A leucine on a short strand, flanked by cysteine-rich loops, marked the site approached on the IGFBP N-terminal domain of human CCN family member 3. A 94-residue minibinder was mutated against this target, and each mutant was compared with the reference, the best design up to that point. All structures and binding effects described here were computed, and none was measured.

Target sequence: TQRCPPQCPGRCPATPPTCAPGVRAVLDGCSCCLVCARQRGESCSDLEPCDESSGLYCDRSADPSNQTGICTAV

Starting binder: GKKYRIKKVYLLDVEHKGRPALVLMIVLEDLETGEEYVLLLIKNIESEKDAEEFKEVAKIVKKYAGKEIPKKMKKFLRKNAKKYELRSNFNLNQ

Modelled complex:
Amino acid sequence: TQRCPPQCPGRCPATPPTCAPGVRAVLDGCSCCLVCARQRGESCSDLEPCDESSGLYCDRSADPSNQTGICTAV
Amino acid sequence: GKKYRIKKVYLLDVEHKGRPALVLMIVLEDLETGEEYVLLLIKNIESEKDAEEFKEVAKIVKKYAGKEIPKKMKKFLRKNAKKYELRSNFNLNQ
């Protein structure tokens, strides 16, 4: 389980993300940057989370490093 | 450097932890180096009152857009960081 630092370590864009219609902005896994939520069938990670309010989770079962996954319906 | 200005302020509707939230995105600029820092002030919205209070904070911060931050505004931001969730690559206590 990744622990989030008290101060964000990287730089985020200084402008809000522009997301496709129907795609909302979300905070990344450590709440440091705003990103567009990943949709069904798209790749995901702690930095690029899935659209959880649409019932998706990041299924990392196919990645031996357990770092990336595919947004999959619950 | 110790001198910062508020370069830009955005108020955004987002999803945070699977729930609706408002984010106040504050872009700071170090006046000596030109380096930019991003502060996010975050509130999951459970009522219209939550949204109204957060928007009032946003309005106050927006009055300083383009301006150097006085001690009074630093204190205001620190107070609100205790009330709301703050995430940043910048330490307000400095």

That leucine, target Leu27, lay against binder His16 and Ile42. The binder's first strand paired with the target through backbone hydrogen bonds from its Glu15 to Ala25 and Leu27. Binder Tyr10, Leu12, Met25 and Val27 covered the target loop from Ala14 to Pro16, while Arg87, Ser88 and Asn89 of the binder gathered around target Cys8.

S88Q, in the binder's fourth strand, left predicted binding essentially unchanged. Serine had formed a backbone hydrogen bond with target Cys8, whereas glutamine only grazed Gln7 and Cys8. New contacts from binder Tyr37 and Asn89 to target Arg11 may have offset this loss and a looser hold by binder Glu15. The starting design remained the reference.

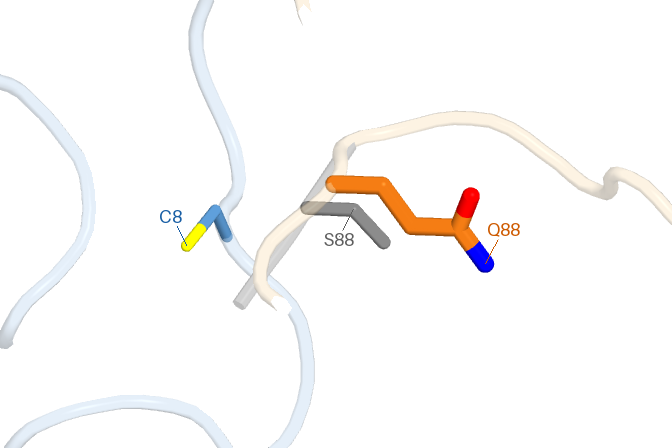
S88Q beside target Cys8, with the old side chain in gray, the new one in orange and the target in blue. Only one of the repeated predictions is pictured each time, with dashes for its possible hydrogen bonds; the text counts only contacts that most of the models share.

With Y10N, in the first strand, computed binding went up, and the mutant became the reference. Asparagine rested on target Pro16 as tyrosine had. Elsewhere, binder Val23 reached target Leu27, while some contacts with target Ala14 and Ser53 disappeared. The added nonpolar contact may have helped, but nothing at position 10 itself explained the gain.

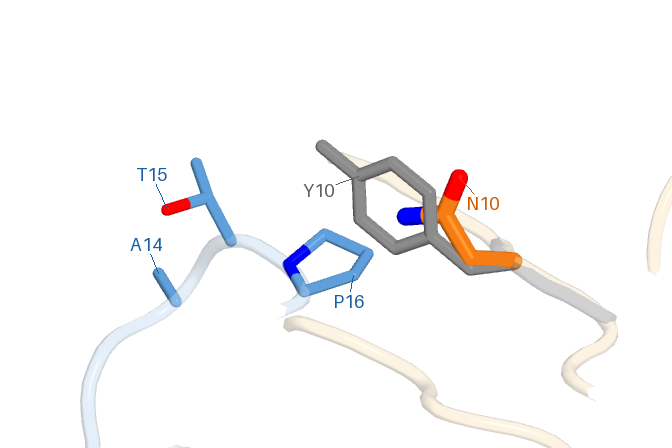
Y10N with target Ala14, Thr15 and Pro16.

E15V+K17R+L40N made no appreciable difference to the modelled interaction and was not kept. Valine gave up the glutamate's salt bridge to target Arg24 and its hydrogen bonds to Ala25, Leu27 and Ser53, but also removed a negative charge near Asp51. Binder Arg17, in a loop, found no stable partner, while Asn40, in the third strand, bonded to the backbone of target Cys32. Gains and losses may have cancelled.

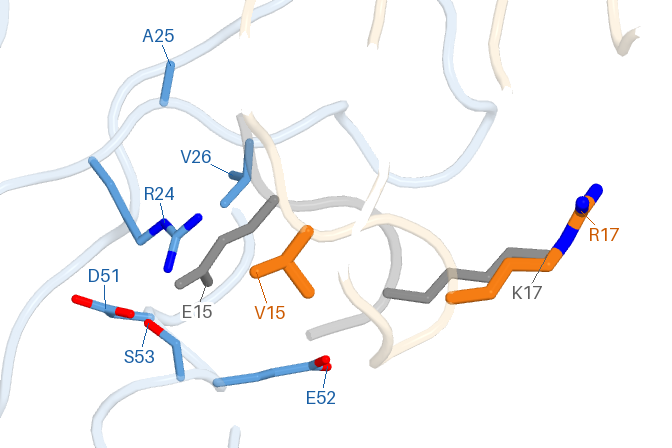
E15V+K17R with target Arg24 to Val26 and Asp51 to Ser53.

Predicted binding was stronger for E15Q+H16R+K17R, and all three mutations were carried forward. Glutamine lost the salt bridge but kept the backbone pairing with target Ala25 and Leu27, without placing a like charge beside Asp51. Binder Arg16 still lay on target Leu27 and added a hydrogen bond to Ser31, and binder Arg17 bonded to the backbone of target Gly29. Both charge relief and the new bonds were plausible causes, which this mutant could not separate.

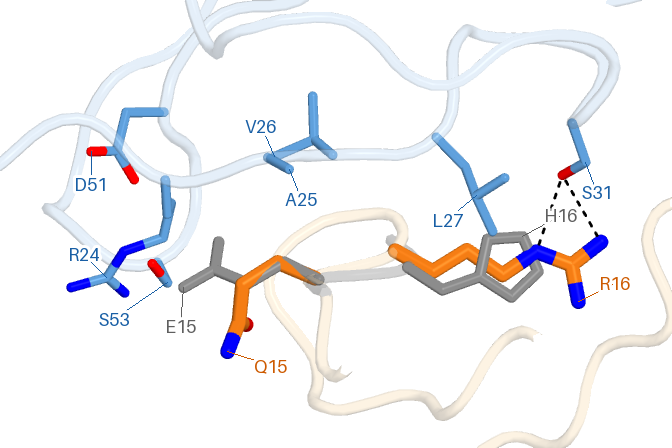
E15Q+H16R with target Arg24, Ala25, Leu27, Ser31 and Asp51.

K8S+M25Q was predicted to impair binding and was discarded. Binder position 8 was peripheral with either side chain. In the second strand, however, Met25 had covered target Thr15 and Pro16, which glutamine merely brushed. A polar amide probably suited the proline ring less well than methionine did, although the loss of a salt bridge between binder Glu35 and target Arg11 could also have contributed.

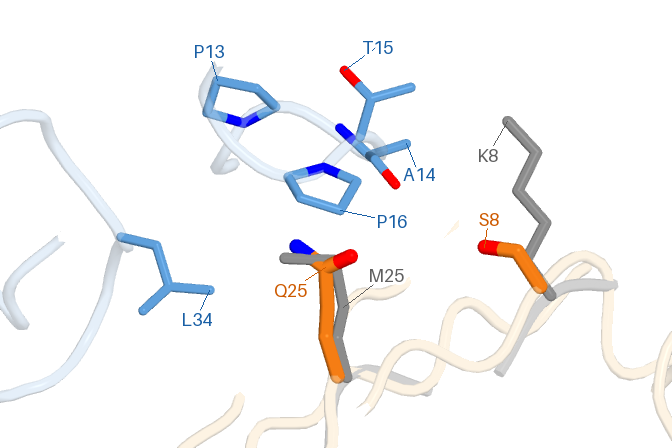
K8S+M25Q with target Pro13 to Pro16 and Leu34.

Computed binding fell sharply with R16N+R17S+F90S, so the reference stood. Binder Asn16 still touched target Leu27 but no longer bonded to Ser31, and binder Ser17 lost the bond to target Gly29. Loop position 90 stayed marginal to target Gln7. Replacing two long, positive side chains with short, neutral ones seemed the likeliest cause, though no mutation was tested alone.

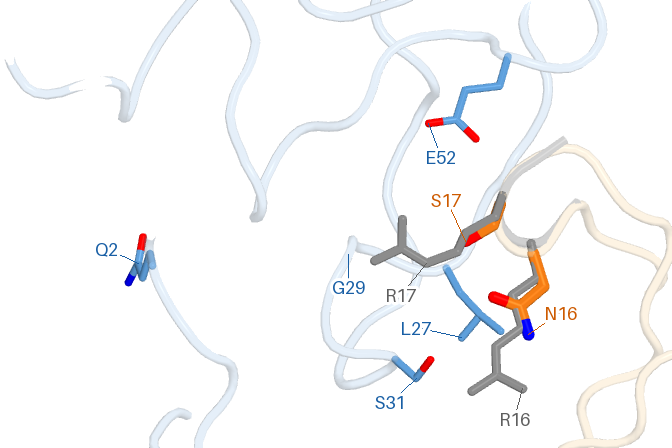
R16N+R17S with target Leu27, Gly29, Ser31 and Glu52.

L12W+R16N+N91L made the modelled interaction far weaker and was also dropped. Tryptophan, in the first strand, kept target Pro16 and added Leu34, and binder Leu91 settled on target Gln7. Yet Asn16 again lacked the bond to target Ser31, and binder Val14 and Gln15 lost their hold on target Ala25. The bulky indole may have disturbed the strand pairing, while R16N, shared with the previous mutant, was equally suspect.

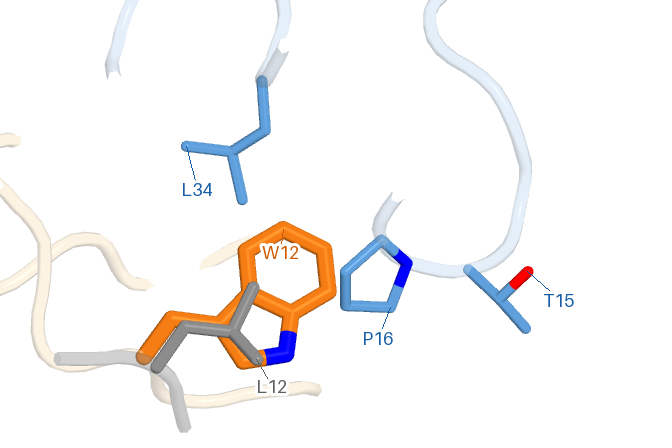
L12W with target Thr15, Pro16 and Leu34.

Predicted binding was unchanged by R17K alone, and the reference kept its arginine. Lysine lost the hydrogen bond to the backbone of target Gly29, only skimming that residue and Glu52. The bond therefore appeared dispensable, at least while the binder loop retained a long, positive side chain.

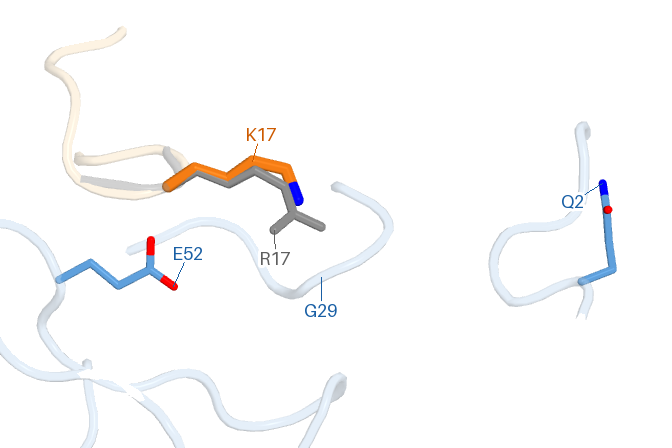
R17K with target Gln2, Gly29 and Glu52.

N10Y+K62M was predicted to improve binding and became the reference. The restored tyrosine lay across target Thr15 as well as Pro16, whereas position 62, in the binder's first helix, had no lasting target contact before or after. Since removing this tyrosine had earlier been favorable, neither residue was consistently superior at position 10. The changed background or an indirect effect of Met62 may have been responsible.

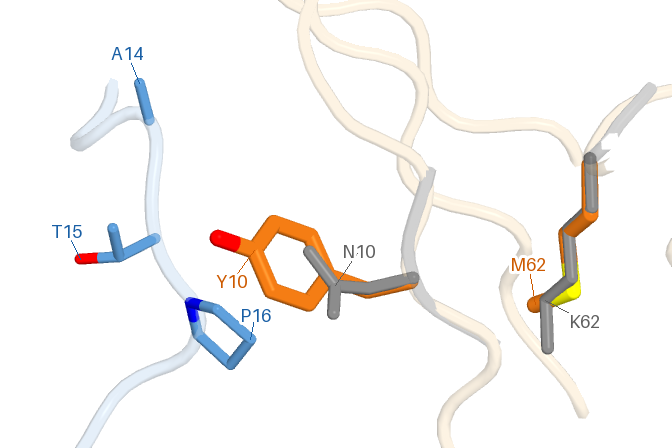
N10Y+K62M with target Ala14, Thr15 and Pro16.

G18T, in the loop after the first strand, reduced predicted binding and was not retained. Glycine had lightly touched target Glu52 and Ser53, but threonine made no persistent contact. Binder Val14 also came away from target Ala25 and Leu27, although binder Arg17 gained a salt bridge to target Glu52. A branched residue may have hindered a turn that glycine could adopt easily.

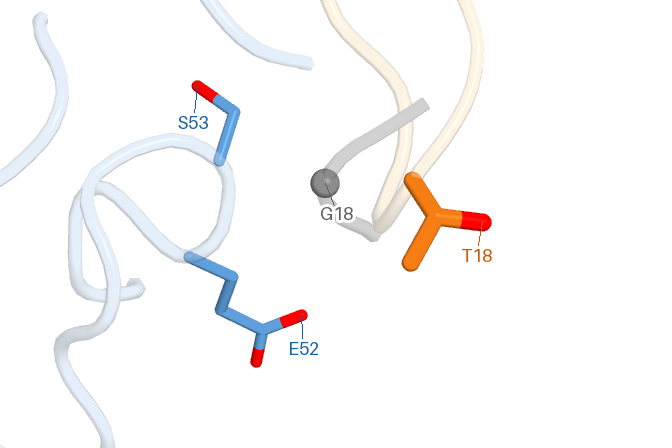
G18T with target Glu52 and Ser53.

Computed binding held level with R16K+R17K+N91S, leaving the reference in place. Binder Lys16 stayed on target Leu27 without bonding to Ser31, Lys17 lost the bond to target Gly29, and position 91 remained peripheral. Because lysine was tolerated where asparagine had accompanied large declines, length or positive charge at position 16 probably mattered more than the Ser31 bond.

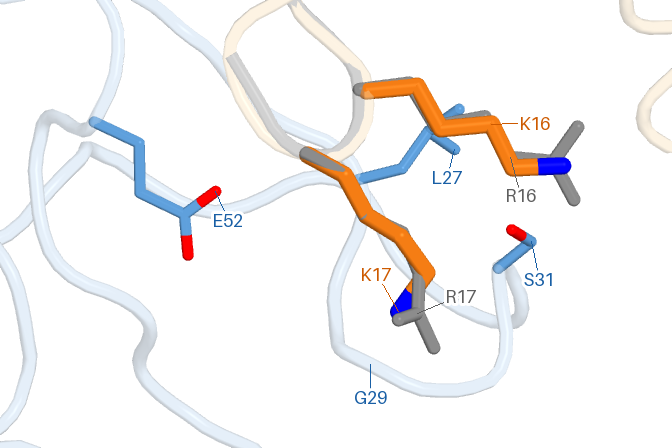
R16K+R17K with target Leu27, Gly29, Ser31 and Glu52.

The third-strand mutation E36M left the modelled interaction much as it was and was not adopted. Glutamate had made only glancing contact with target Arg11 and Ala14, and methionine did the same with Ala14 alone. This position apparently lay too near the rim for its charge to matter.

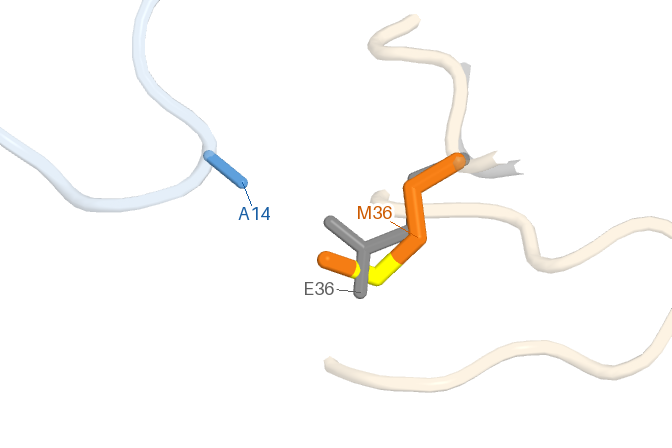
E36M with target Ala14.

For Q15D, predicted binding was weaker, and glutamine was retained. Aspartate preserved the backbone bonds to target Ala25 and Leu27, but exchanged contact with Arg24 and Ser53 for Val26 and returned a negative charge to the vicinity of Asp51. New salt bridges elsewhere did not compensate. This single change supported the inference that an acid was unfavorable here, although shorter reach may also have counted.

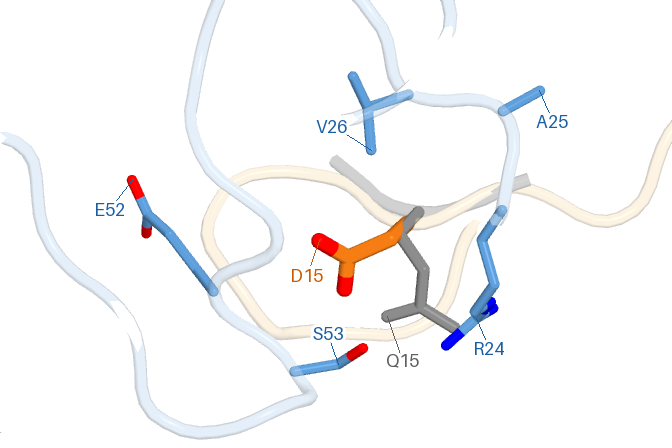
Q15D with target Arg24, Ala25, Val26, Glu52 and Ser53.

The modelled interaction grew stronger with K8N+L40N+I69L, which became the reference. Binder positions 8 and 69 had no stable target contact in either form. Leu40 had sat loosely by target Leu27 and Ser31 to Cys33, whereas asparagine hydrogen-bonded to the Cys32 backbone. Binder Val38 also shifted from target Ala14 to Cys12. An amide satisfying exposed backbone was the most direct explanation, though L40N was never isolated, and its earlier neutral showing may have reflected the accompanying E15V.

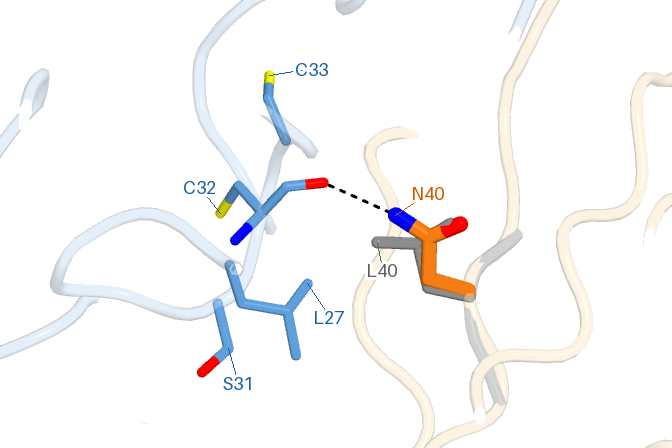
L40N with target Leu27, Ser31, Cys32 and Cys33.

V23M+M25Y+N89H greatly reduced predicted binding and was rejected. In the second strand, Met23 kept valine's contacts with target Leu27 and Leu34. Binder Tyr25 stayed on target Pro16 but traded Ala14 and Thr15 for Leu34 and a hydrogen bond to the Pro13 backbone. Binder His89 lost asparagine's bond to target Gly10, leaning instead on Cys8, Gly10 and Arg11. Binder Gln15 also lost its backbone bond to target Ala25, suggesting that the larger side chains together pried at the paired strands.

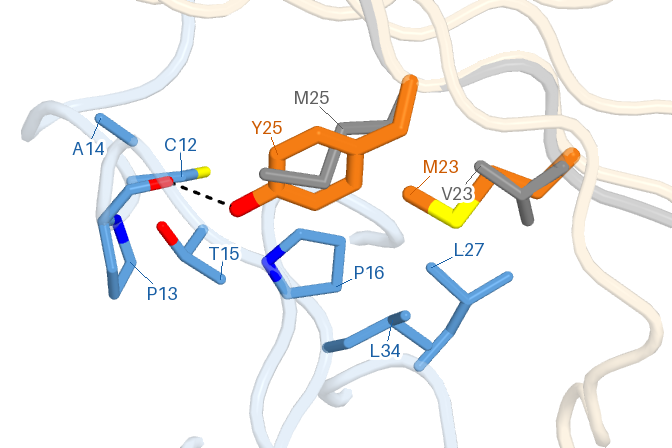
V23M+M25Y with target Cys12 to Pro16, Leu27 and Leu34.

The best design overall was thus the starting binder with K8N+E15Q+H16R+K17R+L40N+K62M+I69L, position 10 having returned to tyrosine. Its predicted binding was far stronger than at the start, and its interface was modelled with confidence.

Final binder: GKKYRIKNVYLLDVQRRGRPALVLMIVLEDLETGEEYVLNLIKNIESEKDAEEFKEVAKIVMKYAGKELPKKMKKFLRKNAKKYELRSNFNLNQ

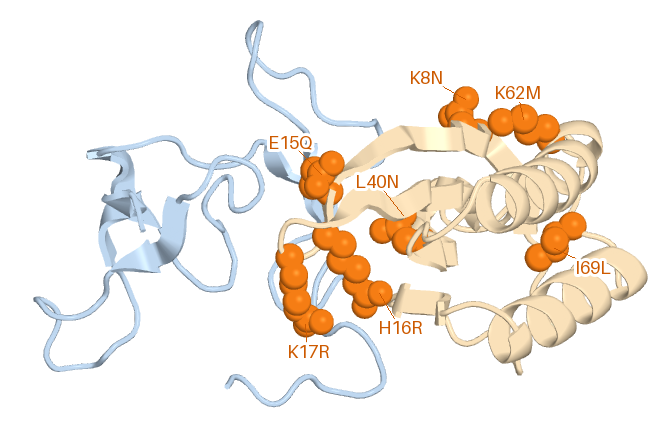
The final complex, with the target in pale blue, the binder in pale orange and side chains that differ from the start as orange spheres.

Taken together, the predictions favored a binder whose first strand paired with target Ala25 and Leu27. On the binder, this went with a neutral glutamine at position 15, long positive side chains at 16 and 17, and glycine at 18. Moderately sized nonpolar residues at 14, 23 and 42 surrounded target Leu27, while binder Leu12, Met25 and Val27 covered target Ala14 to Pro16, with either tyrosine or asparagine serving at 10. Binder Asn40, Arg87, Ser88 and Asn89 supplied hydrogen bonds to the target's cysteine-rich loops, and Glu35 paired with target Arg11, although Arg87 and Glu35 were never varied. The predictions disfavored an acid at 15 and threonine at 18 and, on the less direct evidence of combined mutations, short neutral residues at 16 and 17, glutamine at 25, and added bulk at 12, 23 and 25.